# Side-chain swaps in a minibinder against an ImmA/IrrE family metallo-endopeptidase

The target was the ImmA/IrrE family metallo-endopeptidase from Schleiferilactobacillus harbinensis.

Target sequence: MNSDLLDYLLGVAWDNGIGYKLTPMDDDHWLPVYLPTHNLIIINTNWYISQQIPLQLAHEIGHALNGDSEYEYQACFSASSKVENEATRRGLELIIPHVYENIEPCDANYQHFMEALAIPSHYTSMVVGIIDNFFIEREN

Starting binder sequence: SIVEQLRKAKENGADPSTIYKLFARAASSDPDVADALFEAVMDPEELNPERLEEEVERFLEEVEQQ

All structures and binding effects here were computed rather than measured, and they may be mistaken.

Design 1. If the binder was given S28F and S29M, it was predicted to bind about as strongly as before. Both swaps replaced small polar serines in helix 2 with larger hydrophobic side chains. The model could not place the binder reliably with or without them, so there were no contacts to compare. The starting sequence remained the baseline.

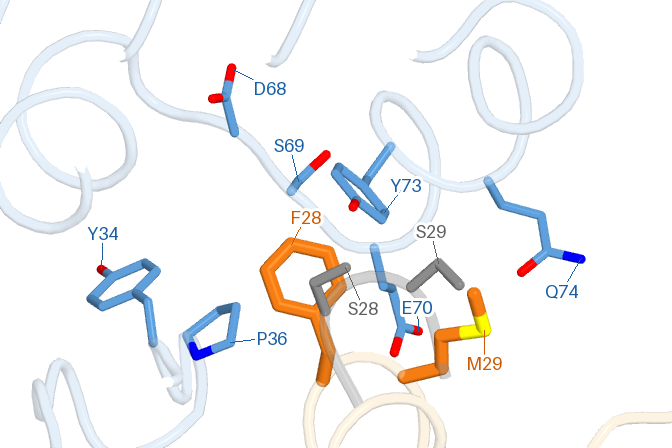
S28F and S29M near target Y34, P36, E70 and Y73, with old side chains in gray, new ones in orange and target residues in blue. Here and below, any dashes link polar atoms that lie close in one sampled model; the text counts only contacts that most of the models share.

Design 2. Were the binder to take on L47P, the predicted result would be a loss of binding. Proline restricts the backbone and removes its amide hydrogen, which may not have suited this loop position. Neither version had a dependable pose against which to check that idea. The swap was dropped.

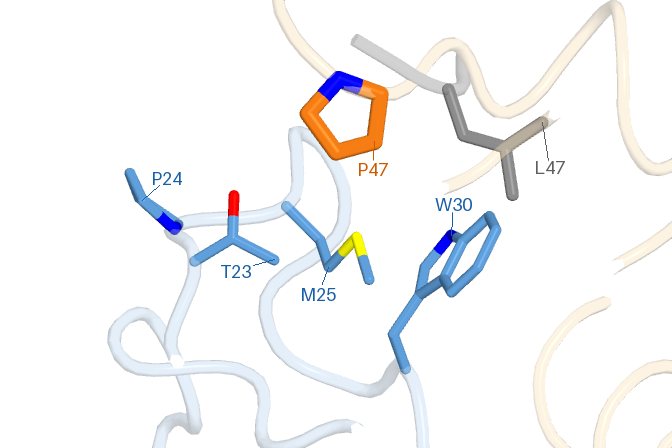
L47P with target T23, P24, M25 and W30.

Design 3. Per the model, S28T with N48F probably impaired recognition of the target. One swap added a methyl branch in helix 2, and the other replaced a loop amide with an aromatic ring. The binder's placement stayed uncertain, so contacts could not explain the decline. Neither swap was kept.

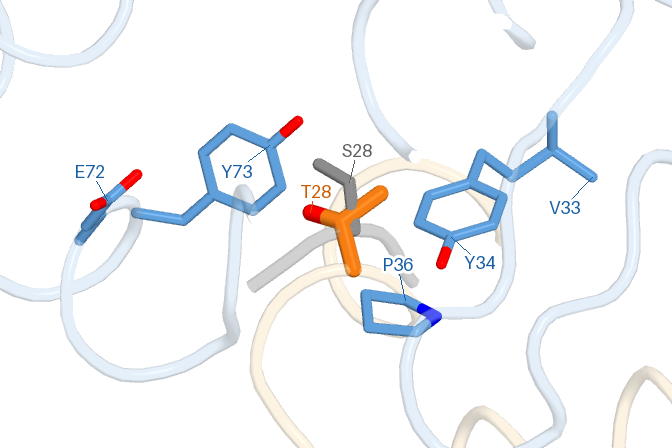
S28T with target V33, Y34, P36 and Y73.

Design 4. My guess from the prediction was that S29N with A34L weakened binding. The pair enlarged one side chain in helix 2 and another in helix 3. Again no trustworthy pose emerged, and the two effects could not be separated. The baseline stood.

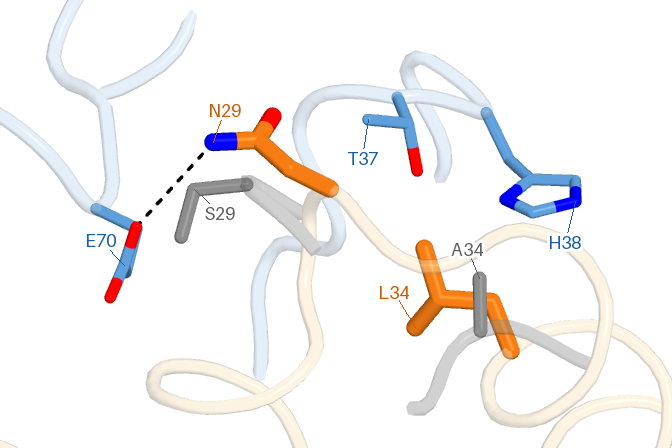
A34L and S29N near target T37, H38 and E70, with the old binder laid onto the new pose.

Design 5. What was modeled here was A24V with P31I, and it appeared to impair binding. Both swaps put beta-branched hydrophobic residues into helices, valine in helix 2 and isoleucine in helix 3. With the docking unresolved before and after, the cause was unclear. Both were discarded.

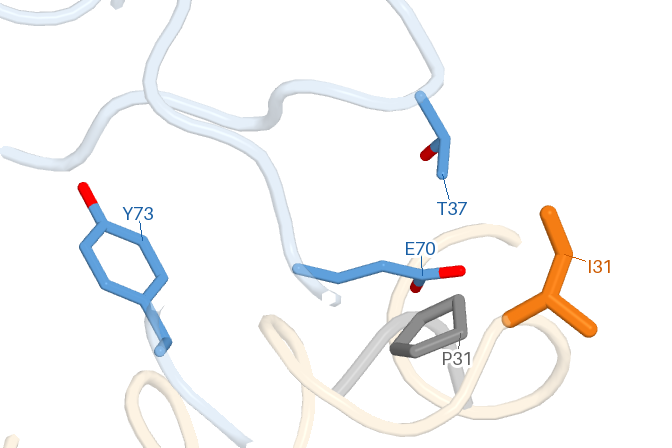
P31I with target T37, E70 and Y73.

Design 6. If the binder was edited by P16S and A24S, it was predicted to bind more strongly. It also settled into a credible pose for the first time. In helix 2, S16 grazed target D27 and W30, while S24 rested against target V33. Replacing proline may have relaxed the helix backbone and offered a small polar group to the target loop, though neither swap was tested alone. This design became the baseline.

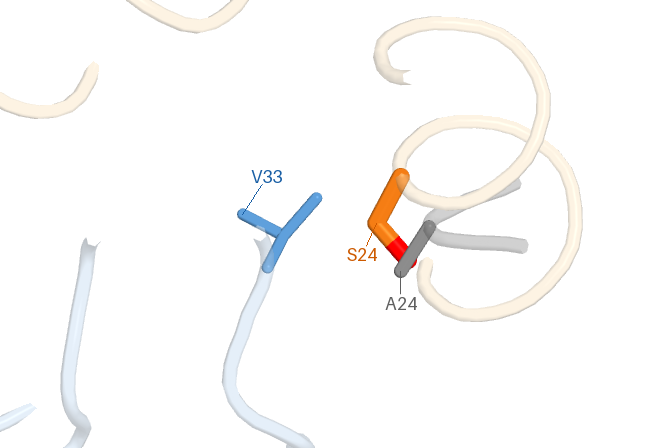
A24S with target V33.

Design 7. Were this baseline to take on V41M and E46F, the computed result would be weaker binding. In helix 3, V41 had packed against target I42, while loop residue E46 had lain against target P24, close to the like charge of target D26. After the swaps, the pose was no longer reliable. Removing the repulsion was evidently not enough, perhaps because methionine or phenylalanine fitted its site poorly. Neither was carried forward.

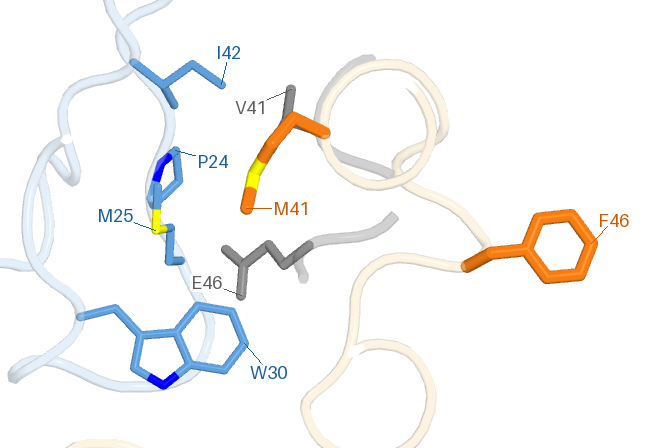
V41M and E46F with target P24, M25, W30 and I42.

Design 8. According to the model, K21Y with F38V probably enhanced recognition of the target. Binder position 21, in helix 2, made no lasting contact as either residue. In helix 3, F38 had pressed against target H38 and L40, whereas V38 only brushed target L35, L40 and I42. The binder shifted: its D43 formed a salt bridge with target K21, and target D26 gained packing from binder L47 and a backbone hydrogen bond from binder N48. Binder S17 lost its hydrogen bond to target D27, and binder E46 moved away from target P24 and D26. The smaller valine may have allowed this reseating, but its share was not isolated. Both swaps entered the baseline.

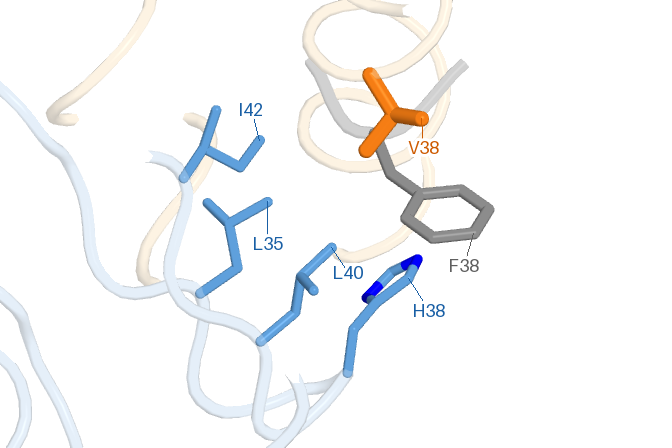
F38V with target L35, H38, L40 and I42.

Design 9. The modeled change was R25A with R51A, and it appeared to impair binding severely. Position 25, in helix 2, had no stable contact before or after. In helix 4, R51 had formed a salt bridge with target D26, which alanine could not replace. The pose moved, separating binder M42 and D43 from target K21 and binder L47 from target D26. New helix 2 contacts with target D27, L31 and V33 did not compensate. Losing positive charge near an acidic loop was a plausible cause, although R25A could have contributed. Both arginines were retained.

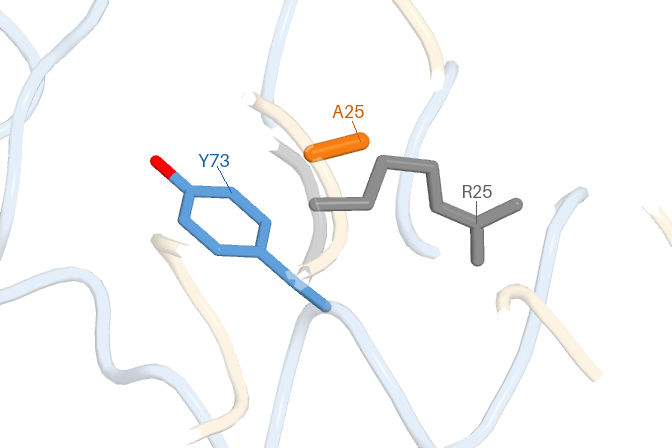
R25A with target Y73.

Design 10. If the binder received Y20W alone, it was expected to bind more strongly. In helix 2, Y20 had packed against target M25, W30 and L31 and hydrogen-bonded to the L31 backbone. Tryptophan kept all of these except the L31 packing. The pose shifted, and binder S16 gained hydrogen bonds to target D27 and W30. Meanwhile, binder D43 lost its salt bridge to target K21, and target D26 lost the packing from binder L47 and the hydrogen bond from binder N48. The broader indole ring, still a hydrogen-bond donor, may have seated helix 2 better against the target loop. W20 joined the baseline.

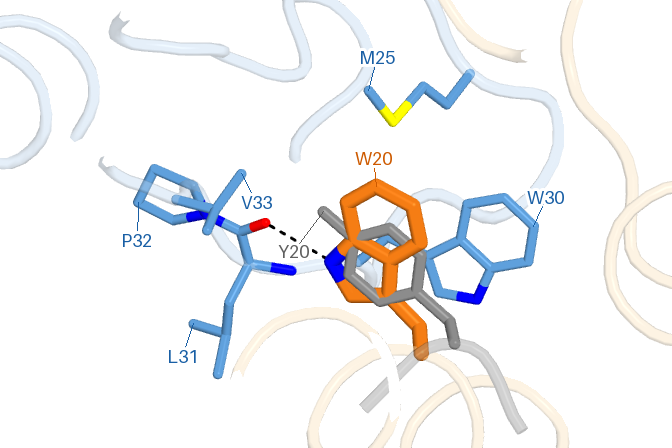
Y20W with target M25, W30, L31, P32 and V33.

Design 11. Were the binder to carry N48D and L52Y, the predicted result would be a large loss of binding. Loop residue N48 had rested on target D26, but aspartate made no persistent contact, possibly because the two acids repelled each other. Position 52, in helix 4, met target W30 as either leucine or tyrosine. Elsewhere, binder S28 lost its hydrogen bond to the target Y34 backbone, and binder V41 left target K21. The pair was rejected.

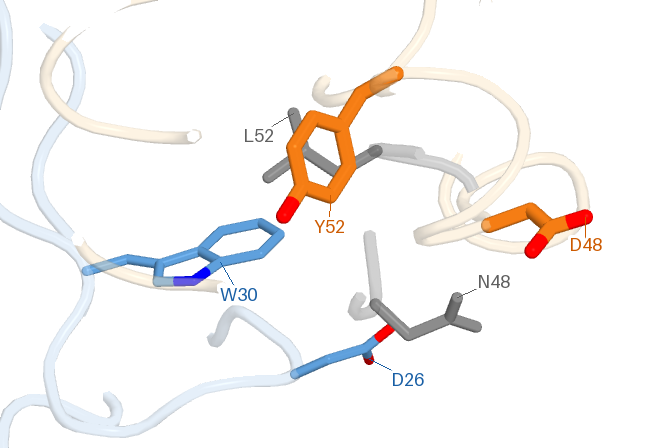
L52Y and N48D with target D26 and W30.

Design 12. Per the model, S17A with E46R probably enhanced recognition greatly. In helix 2, S17 had only skimmed target D27, H29 and W30, whereas A17 settled against H29. In the binder loop, R46 preserved the contact with target P24 and also lay against target D26, where glutamate had presented a like charge. Binder L37 gained packing with target L35 and I42, while binder V41 and P49 lost contact with target K21 and D26, respectively. Charge reversal seemed the likeliest explanation, although R46 showed no salt bridge and alanine may also have helped. Both swaps were carried into the baseline.

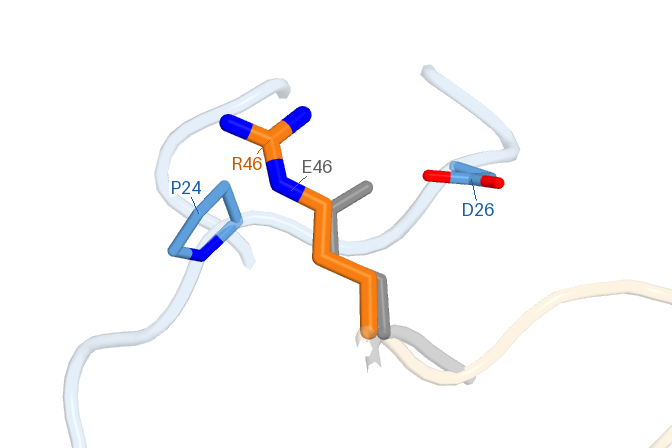
E46R with target P24 and D26.

Design 13. My reading of the prediction was that S29I with A34S left binding about unchanged. S29 had sat against target E70, while isoleucine only grazed target E70 and F77. Binder position 34 traded packing against target L35 for a hydrogen bond to target H38. That bond may have offset the losses, which included the contacts of binder S28 with target Y34 and binder P31 with target T37. The baseline was kept.

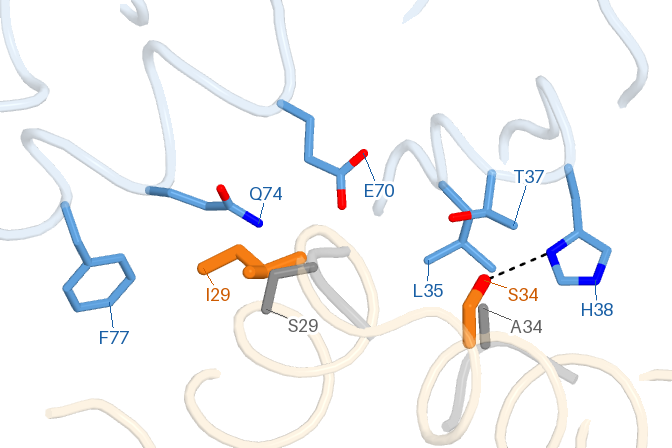
A34S and S29I with target L35, H38, E70 and F77.

Design 14. What was modeled in this case was S28V with A34S, and it appeared to leave binding essentially unaffected. Valine gave up the serine's hydrogen bond to the target Y34 backbone and leaned on target P36. Binder S34 again exchanged target L35 packing for a bond to target H38. Binder P31 and R46 lost their packing with target T37 and D26, respectively. The gains and losses seemed to cancel, and neither swap was adopted.

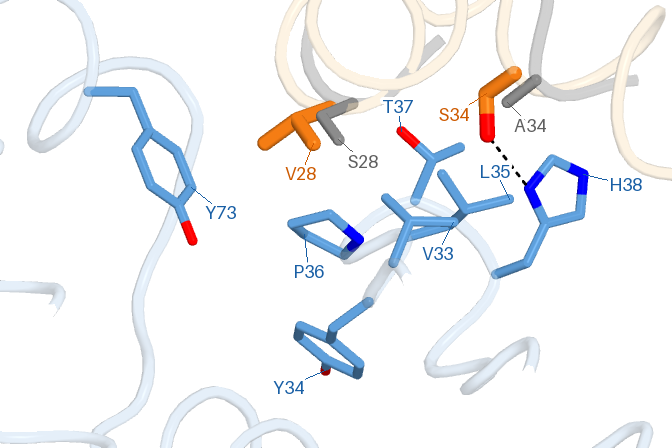
S28V and A34S with target Y34, L35, P36 and H38.

Design 15. If the binder was edited by S29I and A36L, it was predicted to bind about as strongly as the baseline. Position 29 lost its contact with target E70, and position 36, in helix 3, engaged the target as neither residue. Binder S28 lost its bond to target Y34, and binder V38 its packing with target L40, suggesting that these contacts were dispensable here. The baseline did not change.

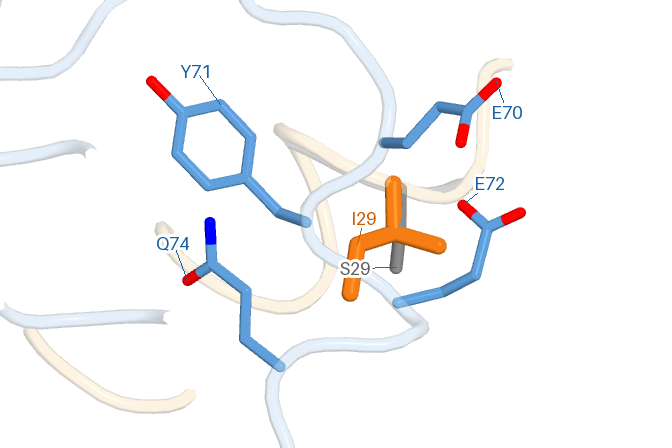
S29I with target E70, Y71, E72 and Q74.

Design 16. Were the binder to take on S16I and A27T, the computed result would be a steep loss of binding. S16 had hydrogen-bonded to target D27 and W30 and packed against the latter, whereas A27, also in helix 2, had only lightly met target L35. With both swaps, the binder could no longer be placed reliably. Replacing the serine hydroxyl with hydrophobic bulk was the likelier cause, though crowding by threonine was not excluded. Both were dropped.

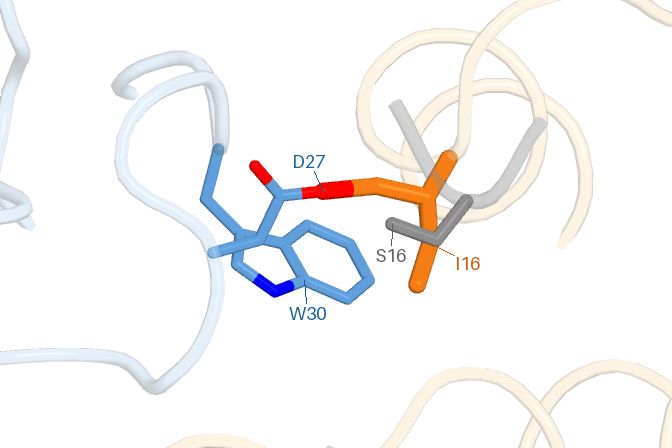
S16I with target D27 and W30.

Design 17. Per the model, S28N with V38H probably impaired recognition of the target. Asparagine lost the hydrogen bond to the target Y34 backbone and merely brushed target Y34 and P36. The new binder histidine kept the valine's contact with target H38 but not with target L40. Binder S29, P31 and A34 lost their packing, while binder W20, V41 and M42 gained contacts with target V33, K21 and L40, respectively. Design 15 had tolerated losing the Y34 bond and L40 packing, so those losses alone did not explain the decline. A polar ring may have suited the hydrophobic patch poorly. Neither swap was kept.

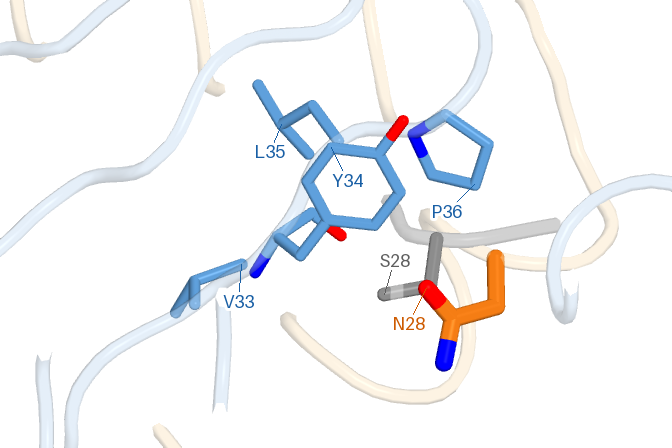
S28N with target V33, Y34, L35 and P36.

The best binder overall was design 12, carrying P16S, S17A, Y20W, K21Y, A24S, F38V and E46R. It was predicted to bind far better than the start, with a confidently modeled interface.

Final binder sequence: SIVEQLRKAKENGADSATIWYLFSRAASSDPDVADALVEAVMDPERLNPERLEEEVERFLEEVEQQ

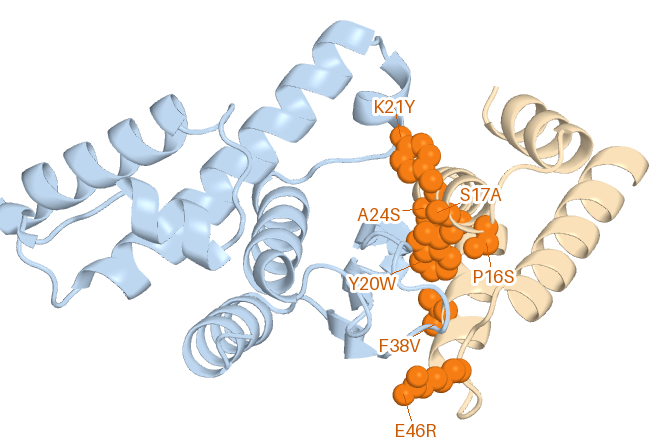
The whole final complex, with the target in pale blue, the binder in pale orange and side chains that differ from the start as orange spheres.

The predictions favored a binder that gripped the target loop from P24 to L31. In binder helix 2, that meant a small hydrogen-bonding serine at 16, alanine at 17 and tryptophan at 20, the only improvement isolated as a single swap. Binder L47, P49 and L52 added nonpolar packing around target W30. Near acidic target D26, the favored designs had arginine at 46 and neutral asparagine at 48. They also retained R25 and R51, although only R25 touched the target in the final pose, at Y73.

Along the target strands, the predictions favored compact side chains: binder S24 against target V33, and binder A34, L37, V38 and V41 over the hydrophobic patch of target L35, L40 and I42. Binder positions 28, 29, 34 and 36 tolerated some swaps without benefit. The changes to avoid, all inferred from paired swaps, were hydrophobic bulk at 16, an acid near target D26, removal of the arginines at 25 and 51, histidine at 38, and methionine at 41 combined with phenylalanine at 46.